# Mutational analysis of a minibinder against ribosomal-protein-alanine N-acetyltransferase

The target was ribosomal-protein-alanine N-acetyltransferase from Candidatus Marsarchaeota.

Target sequence: MWVKSCNYVLSIEIRPANLTDIDDVIRLNRLTLPENYPPQFFYDVFMQYPKAFIVARSASMLVGYVMTRIEKTLTVIKWINRAHIISVAVHPAYRRQGIARKMMIEACKASYEFYKASEVYLEVRVTNEPAINLYKGLGFEIKEINRGYYSDGEDAYVMHSPLPLKVSD

Starting binder sequence: MDISKFKTDDELLQFVIDLYEEQGRQGIQNMVQYFDYDQKKRFMRVKALYRRKYGDRAYARVFLGR

In silico complex, binder last:
């Protein structure tokens, strides 16, 4: 019966991070992104906002993460909580399977429900069209450009969305 | 980095100028990589102040890598 060989297809587990995930998150960051924060920064963000720090695993392998921080800021009329998605990565072998989308939805949901964030924002390289299209599909809009933001001089779009996200189904 | 210790945007601007002279754009990046929303908005204001004081060419060199 060939049905057992189809069980090779492992499901992707998407959940809040545990402390034991963080070393794997740091390794994936180093593998996939030029923005390589010190290890202590990953631990600090996890310790403060663990429910909005999301990981994806295929069996024992960490294949994605979303690192989210909650920032309290004063608007013209009141204090609000903003979710800041600082870093998002998906292992190259697992891209284009909707993993980043699912992780970001969970991070934004946790940010709204547990941390009372009324909006979310992120920076993205102006040349990163796949990421920009993903974020637009989640309801993010480009609100500003931070020129020369990245260490190599590339500009960032600053993209925002109100929370909760308006994604359905 | 806690930039709230700089009482004015001109004080922060002078610190940024000194940092660039010592460490180049990498020094600036090492500082800003941790900024929250309000700190980034303040830094954007400080960059605009620099541009107004020192012109487009200096601005592009220091903040755009151009």
């Amino acid at each position: 019966m060939w049905v057992k060989s189809c069980n090779y297809v492992l499901s992707i587990e998407i959940r809040p991070a545990n402390l034991t995930d963080i070393d794997d998150v740091i390794r994936l960051n180093r593998l996939t992104l030029p923005e390589n924060y010190p290890p202590q920064f990953f631990y600090d963000v996890f310790m403060q906002y663990p429910k909005a720090f999301i990981v994806a695993r295929s069996a024992s392998m960490l294949v994605g993460y979303v690192m989210t921080r909650i920032e309290k800021t004063l608007t013209v009329i009141k204090w609000i909580n903003r979710a800041h998605i600082i870093s998002v990565a998906v292992h190259p072998a697992y891209r284009r399977q909707g993993i980043a989308r699912k992780m970001m939805i969970e991070a934004c949901k946790a940010s709204y429900e547990f941390y009372k964030a009324s909006e979310v924002y992120l920076e993205v390289r102006v040349t990163n069209e796949p990421a920009i299209n993903l974020y637009k599909g989640l309801g993010f809009e480009i609100k500003e450009i931070n020129r020369g933001y990245y260490s190599d001089g590339e500009d960032a779009y600053v993209m925002h969305s109100p929370l909760p996200l308006k994604v359905s189904d | 980095m806690d930039i709230s210790k700089f009482k004015t945007d001109d004080e922060l601007l002078q610190f940024v100028i000194d940092l660039y002279e010592e460490q180049g754009r990498q020094g600036i990046q090492n500082m800003v990589q941790y900024f929250d929303y309000d700190q980034k908005k303040r830094f954007m204001r400080v960059k605009a102040l620099y541009r107004r004081k020192y012109g487009d060419r200096a601005y592009a060199r220091v903040f755009l890598g151009r």

All structures and outcomes were computed predictions, untested by experiment.

## Trial 1: Gln29Leu, Gln33Leu, Lys40Phe

In binder helix 2, Gln29 hydrogen-bonded to the target's Tyr149 backbone and Gln33 touched target Tyr37; in helix 3, Lys40 formed a salt bridge with target Glu123. The three hydrophobic replacements greatly decreased predicted affinity. No reliable binding mode emerged, possibly because polar contacts were removed, although no mutation could be singled out.

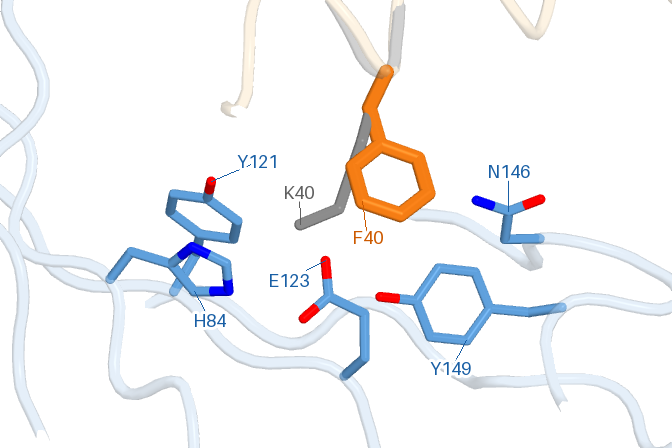
Lys40Phe on the earlier pose near target Glu123 and Tyr149, with the old side chain gray, the new orange and target residues blue. Throughout, dashed lines are the polar contacts of just the one model drawn; only those that persist from model to model count as bonds in the text.

## Trial 2: Tyr37Gln

The binder's Tyr37, in helix 3, lay against target Arg82, Tyr121 and His160, and its backbone hydrogen-bonded to target Glu71 and Tyr121. Once it became glutamine, the modelled grip was far looser than that of the running best. The binder's placement became uncertain, suggesting that a smaller, polar side chain could not replace the ring's packing.

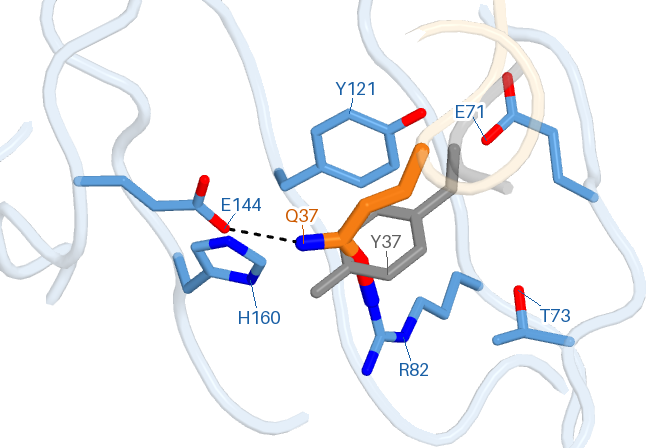
Tyr37Gln near target Arg82, Tyr121 and His160.

## Trial 3: Arg66Phe

Arg66, at the binder's C-terminus, formed a salt bridge with target Asp155. The phenylalanine variant was predicted to bind far less strongly than the running best. It could not be positioned reliably, perhaps because the starting interface depended on that charge pair.

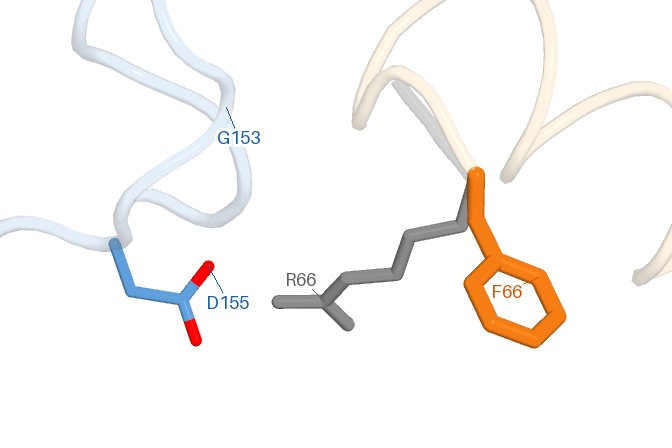
Arg66Phe on the earlier pose, near target Gly153 and Asp155.

## Trial 4: Gln29Trp, Gln33Met, Phe35Trp

Binder Gln29 contacted target Tyr149 and Ser151, binder Gln33 touched target Tyr37, and the backbone of binder loop residue Phe35 hydrogen-bonded to target Arg69. With these mutations, predicted recognition improved, and the variant became the running best.

Trp29 rested against target Glu35, Tyr149, Tyr150 and Ser151, while Met33 and Trp35 kept their predecessors' contacts. Binder Val32 also reached target Tyr149. The broad ring of Trp29 plausibly buried more surface, although its effect was not isolated.

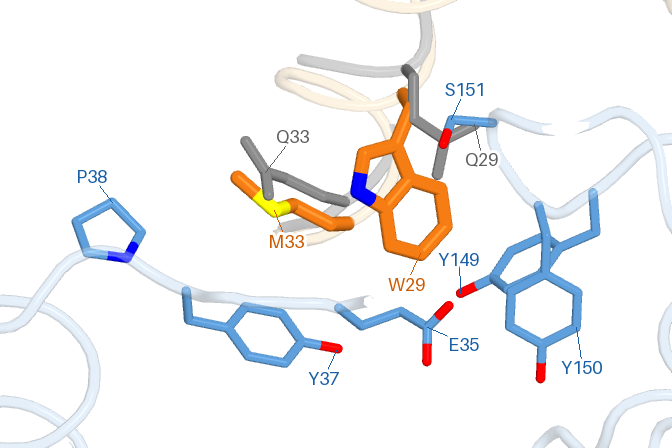
Gln29Trp and Gln33Met near target Glu35, Tyr37, Tyr149 and Tyr150.

## Trial 5: Tyr37Val

Besides its earlier contacts, binder Tyr37 now hydrogen-bonded to target Glu144. When valine was put in its place, predicted affinity fell sharply. No dependable complex resulted; valine was probably too short to span the target's strands and could offer Glu144 no hydroxyl.

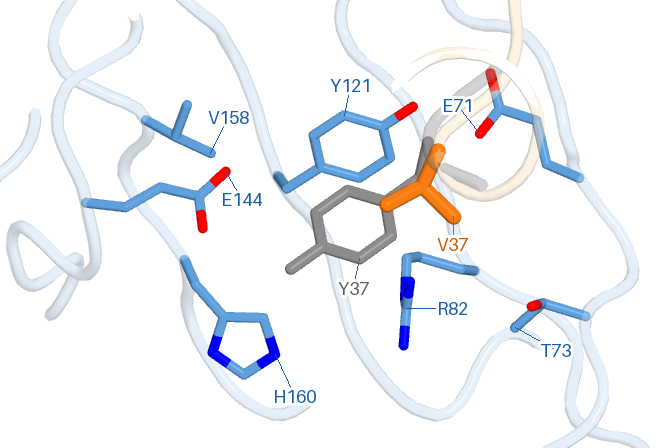
Tyr37Val near target Tyr121, Glu144 and His160.

## Trial 6: Met33Gln, Asp38Tyr, Lys47Trp

Binder Met33 touched target Tyr37. In binder helix 3, Asp38 hydrogen-bonded to target Thr73, and Lys47 to target Asn146 and the Arg147 backbone. These changes greatly decreased computed affinity and left the binding mode unresolved. Bulky rings may have disrupted both polar anchors.

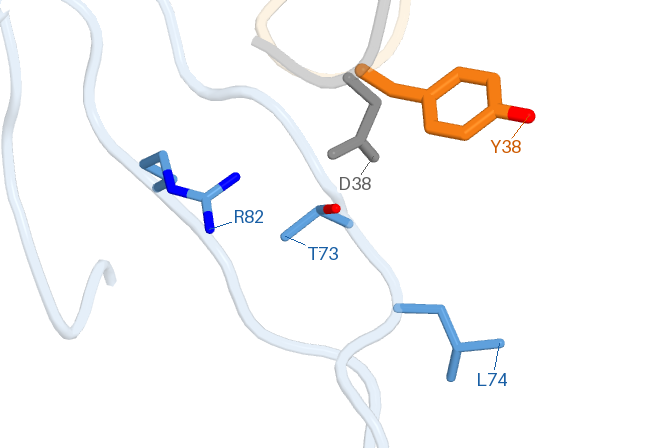
Asp38Tyr on the earlier pose, near target Thr73, Leu74 and Arg82.

## Trial 7: Met33Tyr, Lys40Arg, Met44Gly

The binder's Met33 touched target Tyr37, its Lys40 engaged target Glu123 and Tyr149, and its Met44, in helix 3, touched target Asn146. Once all were replaced, the predicted grip was looser than that of the running best.

The binder shifted. Tyr33 added target Pro38 and Phe41, and Arg40 paired with target Glu71 and Glu123 but approached the positive Arg69. Gly44 held no steady contact. Repulsion and a helix weakened by glycine may have outweighed the gains.

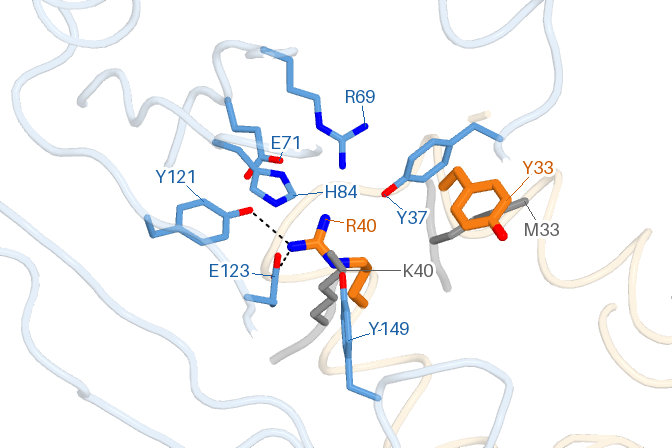
Lys40Arg and Met33Tyr near target Tyr37, Arg69, Glu71 and Glu123.

## Trial 8: Met33Ile, Tyr37Met, Phe63Ser

The binder's Met33 touched target Tyr37, its own Tyr37 lay across the target's strands, and its Phe63, in helix 4, grazed target Arg147 and Gly148. The variant was predicted to bind less strongly than the running best.

Ile33 added target Phe41 and Arg69, while Ser63 lacked a steady partner. Met37 retained the packing and backbone bonds but lost the bond to target Glu144, suggesting that a long hydrophobic chain only partly substituted for tyrosine.

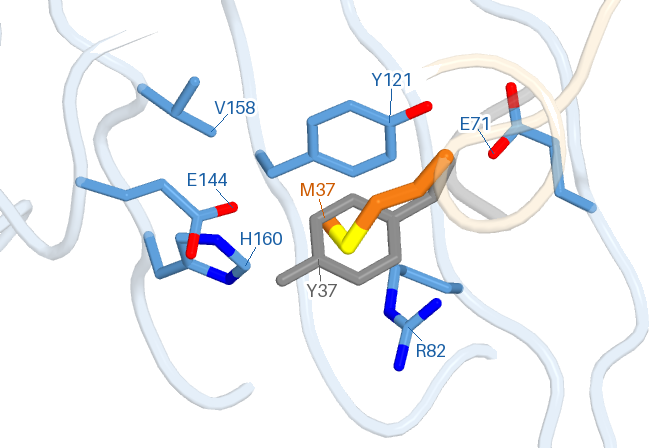
Tyr37Met near target Arg82, Tyr121, Glu144 and His160.

## Trial 9: Arg25Lys, Tyr34Phe, Lys40Met

In binder helix 2, Arg25 hydrogen-bonded to the backbone of target Gly148, Tyr150 and Ser151, and Tyr34 touched target Pro38 and Phe41. Binder Lys40 paired with target Glu123. With these mutations, predicted recognition deteriorated severely, and no credible placement remained. Each reduced hydrogen-bonding capacity, and the losses may have accumulated.

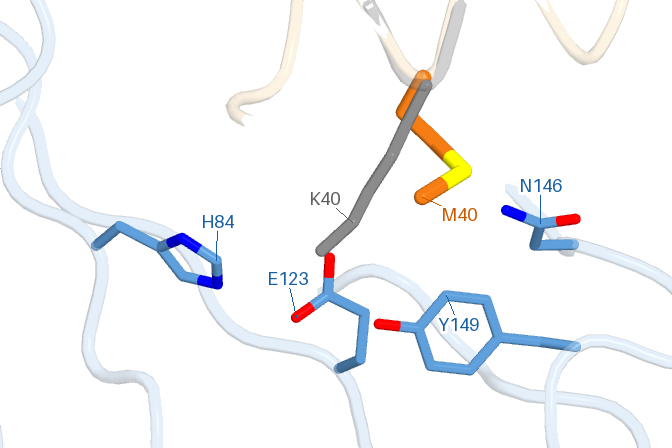
Lys40Met on the earlier pose, near target Glu123 and Tyr149.

## Trial 10: Leu64Asp

Leu64, in binder helix 4, leaned on target Arg147. When aspartate was introduced, computed affinity fell. Asp64 sat near target Asp155, which lost its salt bridge to binder Arg66, so repulsion between the acids was a likely cause.

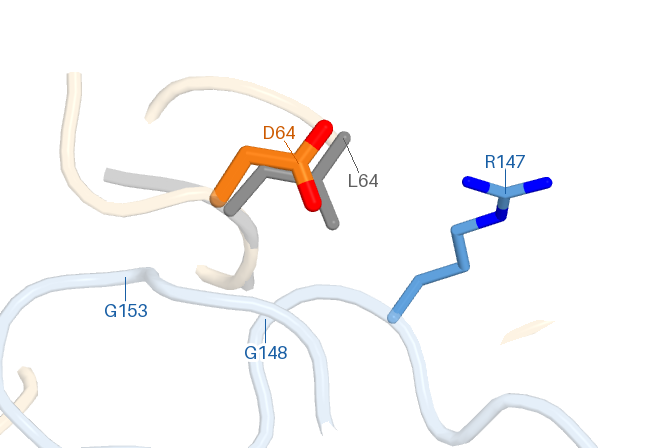
Leu64Asp near target Arg147, Gly148 and Gly153.

## Trial 11: Val16Ile

Val16, in binder helix 1, had no persistent target contact. The change to isoleucine left predicted affinity essentially unaltered and was not retained. Ile16 likewise stayed off the interface, consistent with a neutral, conservative substitution.

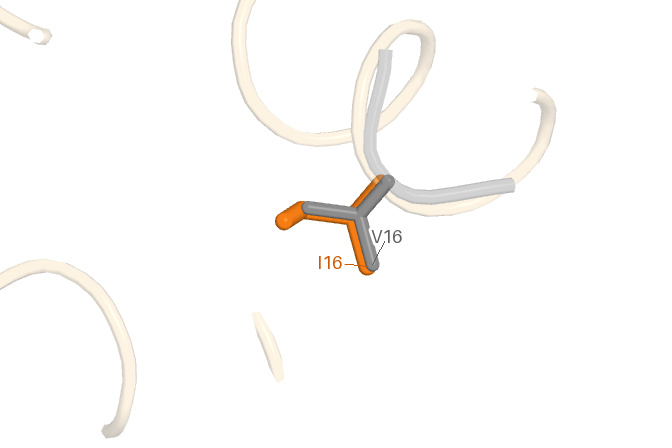
Val16Ile, with no target residue close enough to draw.

## Trial 12: Tyr37Phe, Lys40Ser, Lys41Tyr

In binder helix 3, Tyr37 hydrogen-bonded to target Glu144, while Lys40 and Lys41 formed salt bridges with target Glu123 and Glu144, respectively. Once they were mutated, the modelled grip was far looser than that of the running best. The complex was poorly defined, possibly because Glu144 lost both partners.

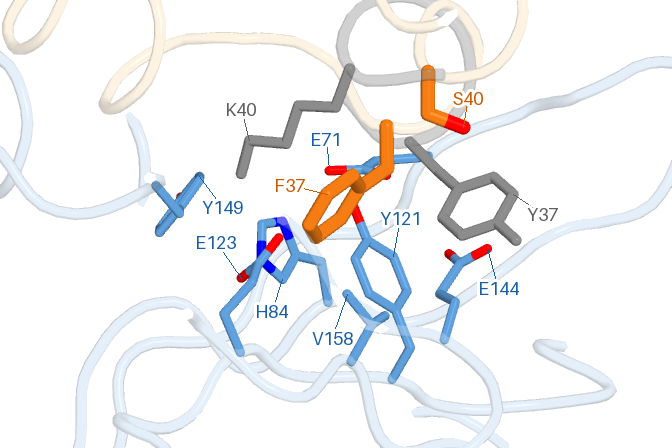
Tyr37Phe and Lys40Ser on the earlier pose, near target Glu123 and Glu144.

## Trial 13: Lys47Ala

Binder Lys47 hydrogen-bonded to target Asn146 and the Arg147 backbone. The alanine variant was predicted to bind far less strongly than the running best. It found no convincing position, suggesting that lysine's reach and amino group helped secure this target loop.

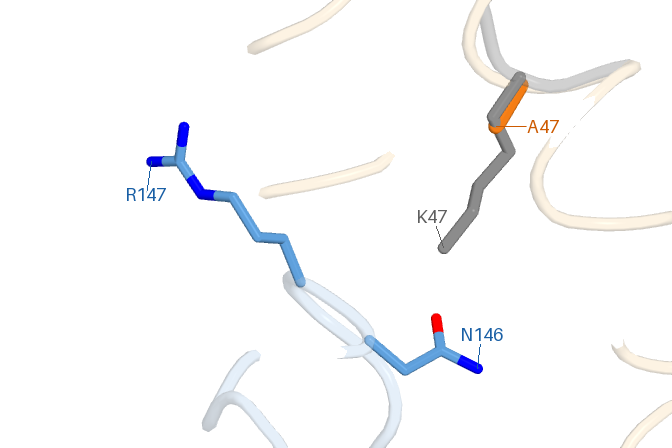
Lys47Ala on the earlier pose, near target Asn146 and Arg147.

## Trial 14: Trp29Val, Asp36Gln, Leu64His

The binder's Trp29 covered target Glu35 and Tyr149 through Ser151, its loop residue Asp36 touched target Glu71, and its Leu64 touched target Arg147. With these mutations, predicted recognition deteriorated.

The binder moved, losing Arg25's bonds to the target backbone. Val29 made no lasting contact, Gln36 kept target Glu71, and His64 reached target Gly148, Ser151 and Gly153. Removing the large tryptophan ring may have cost more than histidine recovered.

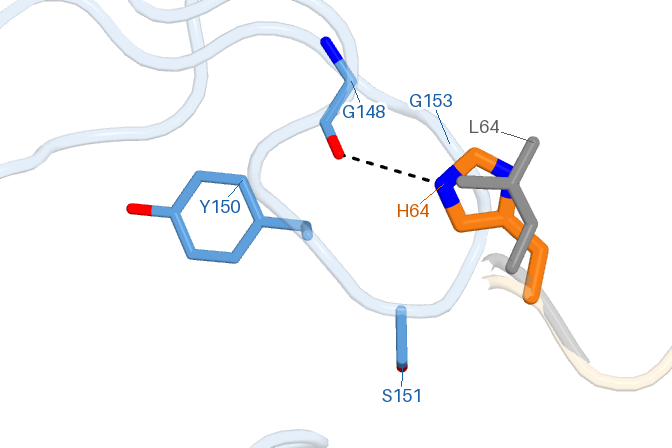
Leu64His near target Gly148, Ser151 and Gly153, with the old binder on the new pose.

## Trial 15: Asp36Ser, Phe63His, Leu64Asp

Binder Asp36 touched target Glu71, while binder Phe63 brushed target Arg147 and Leu64 rested against it. When these mutations were introduced, predicted affinity fell. Ser36 kept its contact, but neither His63 nor Asp64 steadily engaged the target, and binder Lys47 lost target Asn146. A more polar helix 4 probably suited this surface less well.

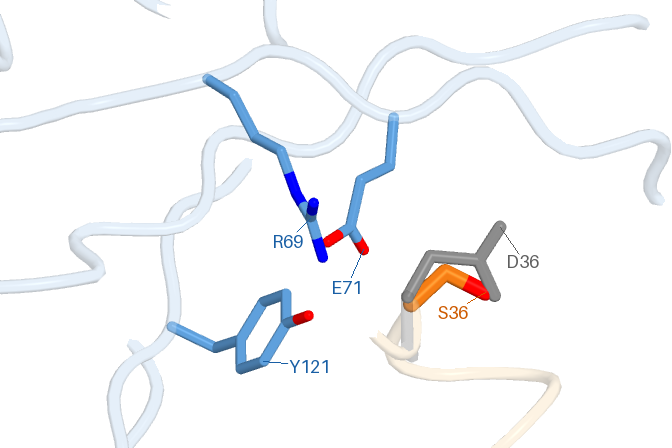
Asp36Ser near target Arg69, Glu71 and Tyr121.

## Trial 16: Arg25Tyr, Tyr34Trp, Phe63Ile

The binder's Arg25 bonded to the target loop around Tyr150, its Tyr34 touched target Pro38 and Phe41, and its Phe63 skimmed target Arg147 and Gly148. The changes decreased modelled affinity.

Tyr25 touched target Ser151 and Gly153 but hydrogen-bonded only to Gly148, Trp34 lost target Pro38, and Ile63 remained peripheral. A hydroxyl probably matched the loop backbone less well than arginine's branched donor group.

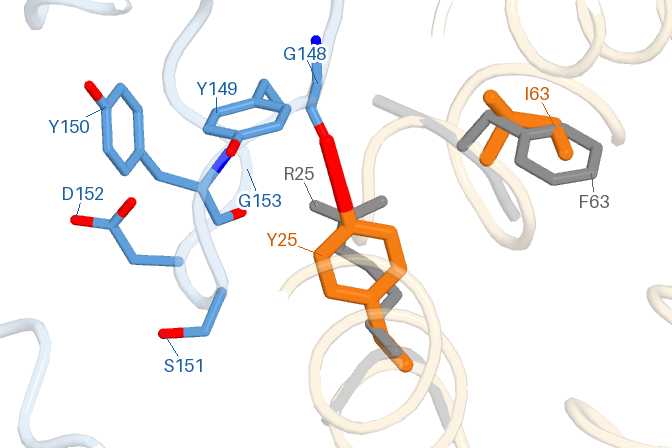
Arg25Tyr and Phe63Ile near target Gly148, Ser151 and Gly153.

## Trial 17: Lys40Gln

Binder Lys40 formed a salt bridge with target Glu123 and a hydrogen bond with target Tyr149. Once it became glutamine, the predicted grip tightened, giving a new running best.

Gln40 still touched target Tyr149 and hydrogen-bonded to target Asn146. The salt bridges of both binder Lys40 and Arg66 were gone, so neither was essential here. A neutral amide may have been cheaper to bury near target Arg69.

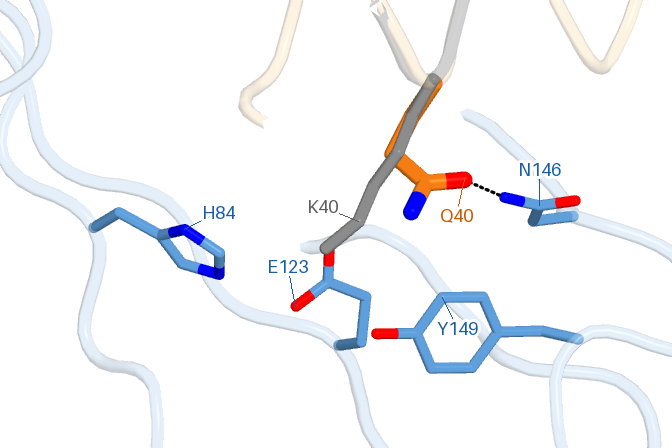
Lys40Gln near target Glu123, Asn146 and Tyr149.

## Trial 18: Asn30Thr, Trp35Phe, Leu64Phe

Asn30, in binder helix 2, had no stable target contact; the binder's Trp35 backbone bonded to target Arg69, and its Leu64 touched target Arg147. The variant was predicted to bind more strongly than the running best and replaced it.

Thr30 stayed unengaged, and the restored Phe35 kept the backbone bond. The binder shifted, with Phe64 covering target Gly148, Ser151, Asp152 and Gly153. Binder Met33 gained target Pro38, Phe41 and Arg69, while binder Trp29 lost target Glu35 and Tyr149. A flat ring plausibly suited the loop's glycines, although Leu64Phe was not tested alone.

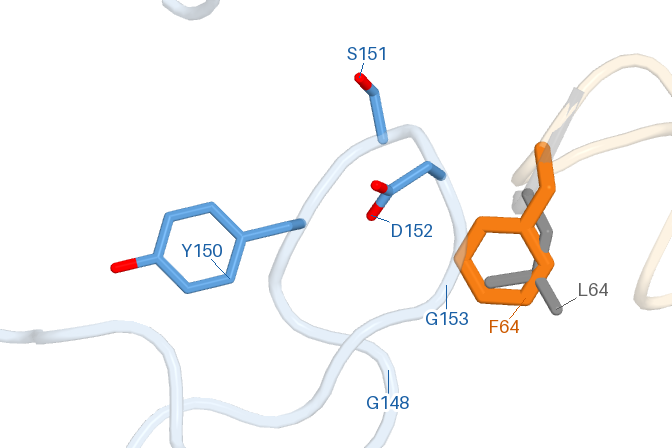
Leu64Phe near target Gly148, Asp152 and Gly153, with the old binder on the new pose.

## Trial 19: Tyr34Ala, Met44Glu, Phe64Arg

The binder's Tyr34 touched target Phe41 and hydrogen-bonded to target Asp44, its Met44 lay against target Asn146, Arg147 and Tyr149, and its Phe64 covered the adjoining target loop. When these mutations were introduced, computed affinity fell steeply. No trustworthy arrangement remained, probably because small or charged residues replaced packing side chains at several sites.

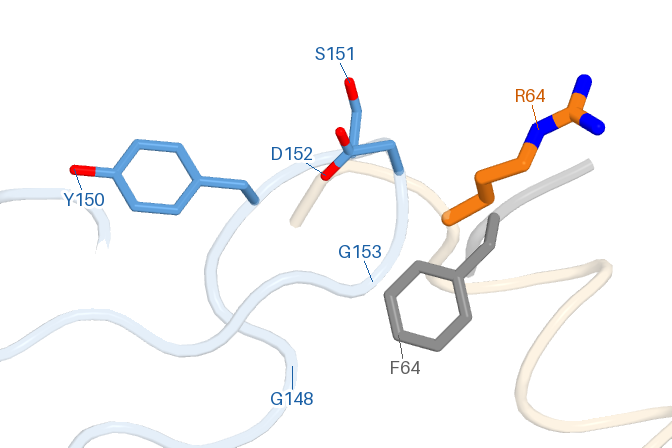
Phe64Arg on the earlier pose, near target Gly148, Ser151 and Asp152.

## Overall best design and target preferences

The trial 18 design was the overall best, predicted to bind far better than the start. It carried Gln29Trp, Asn30Thr, Gln33Met, Lys40Gln and Leu64Phe.

Final binder sequence: MDISKFKTDDELLQFVIDLYEEQGRQGIWTMVMYFDYDQQKRFMRVKALYRRKYGDRAYARVFFGR

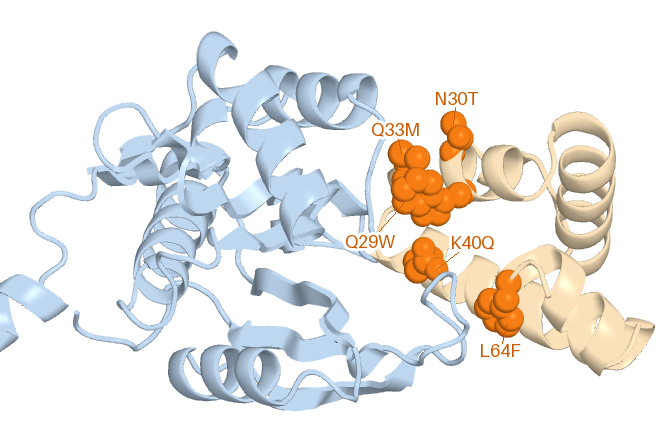
The final complex, with the target pale blue, the binder pale orange and changed side chains as orange spheres.

The predictions favored tyrosine at binder position 37, lying across the target's strands and bonding to Glu144, lysine at 47 to reach the target loop, and neutral glutamine at 40 against target Tyr149. Single mutations supported each choice.

Less directly, they favored large hydrophobic or aromatic binder residues: Trp29, Met33 and Tyr34 against the target's Asn36 to Phe41 region, and Met44 and Phe64 along its Asn146 to Gly153 segment. Backbone bonds to target Arg69, Glu71 and Tyr121 were also retained, as was binder Asp38's bond to target Thr73. The predictions disfavored shortening binder residues 37 or 47, placing an acid at 64, and stripping several packing or polar groups at once.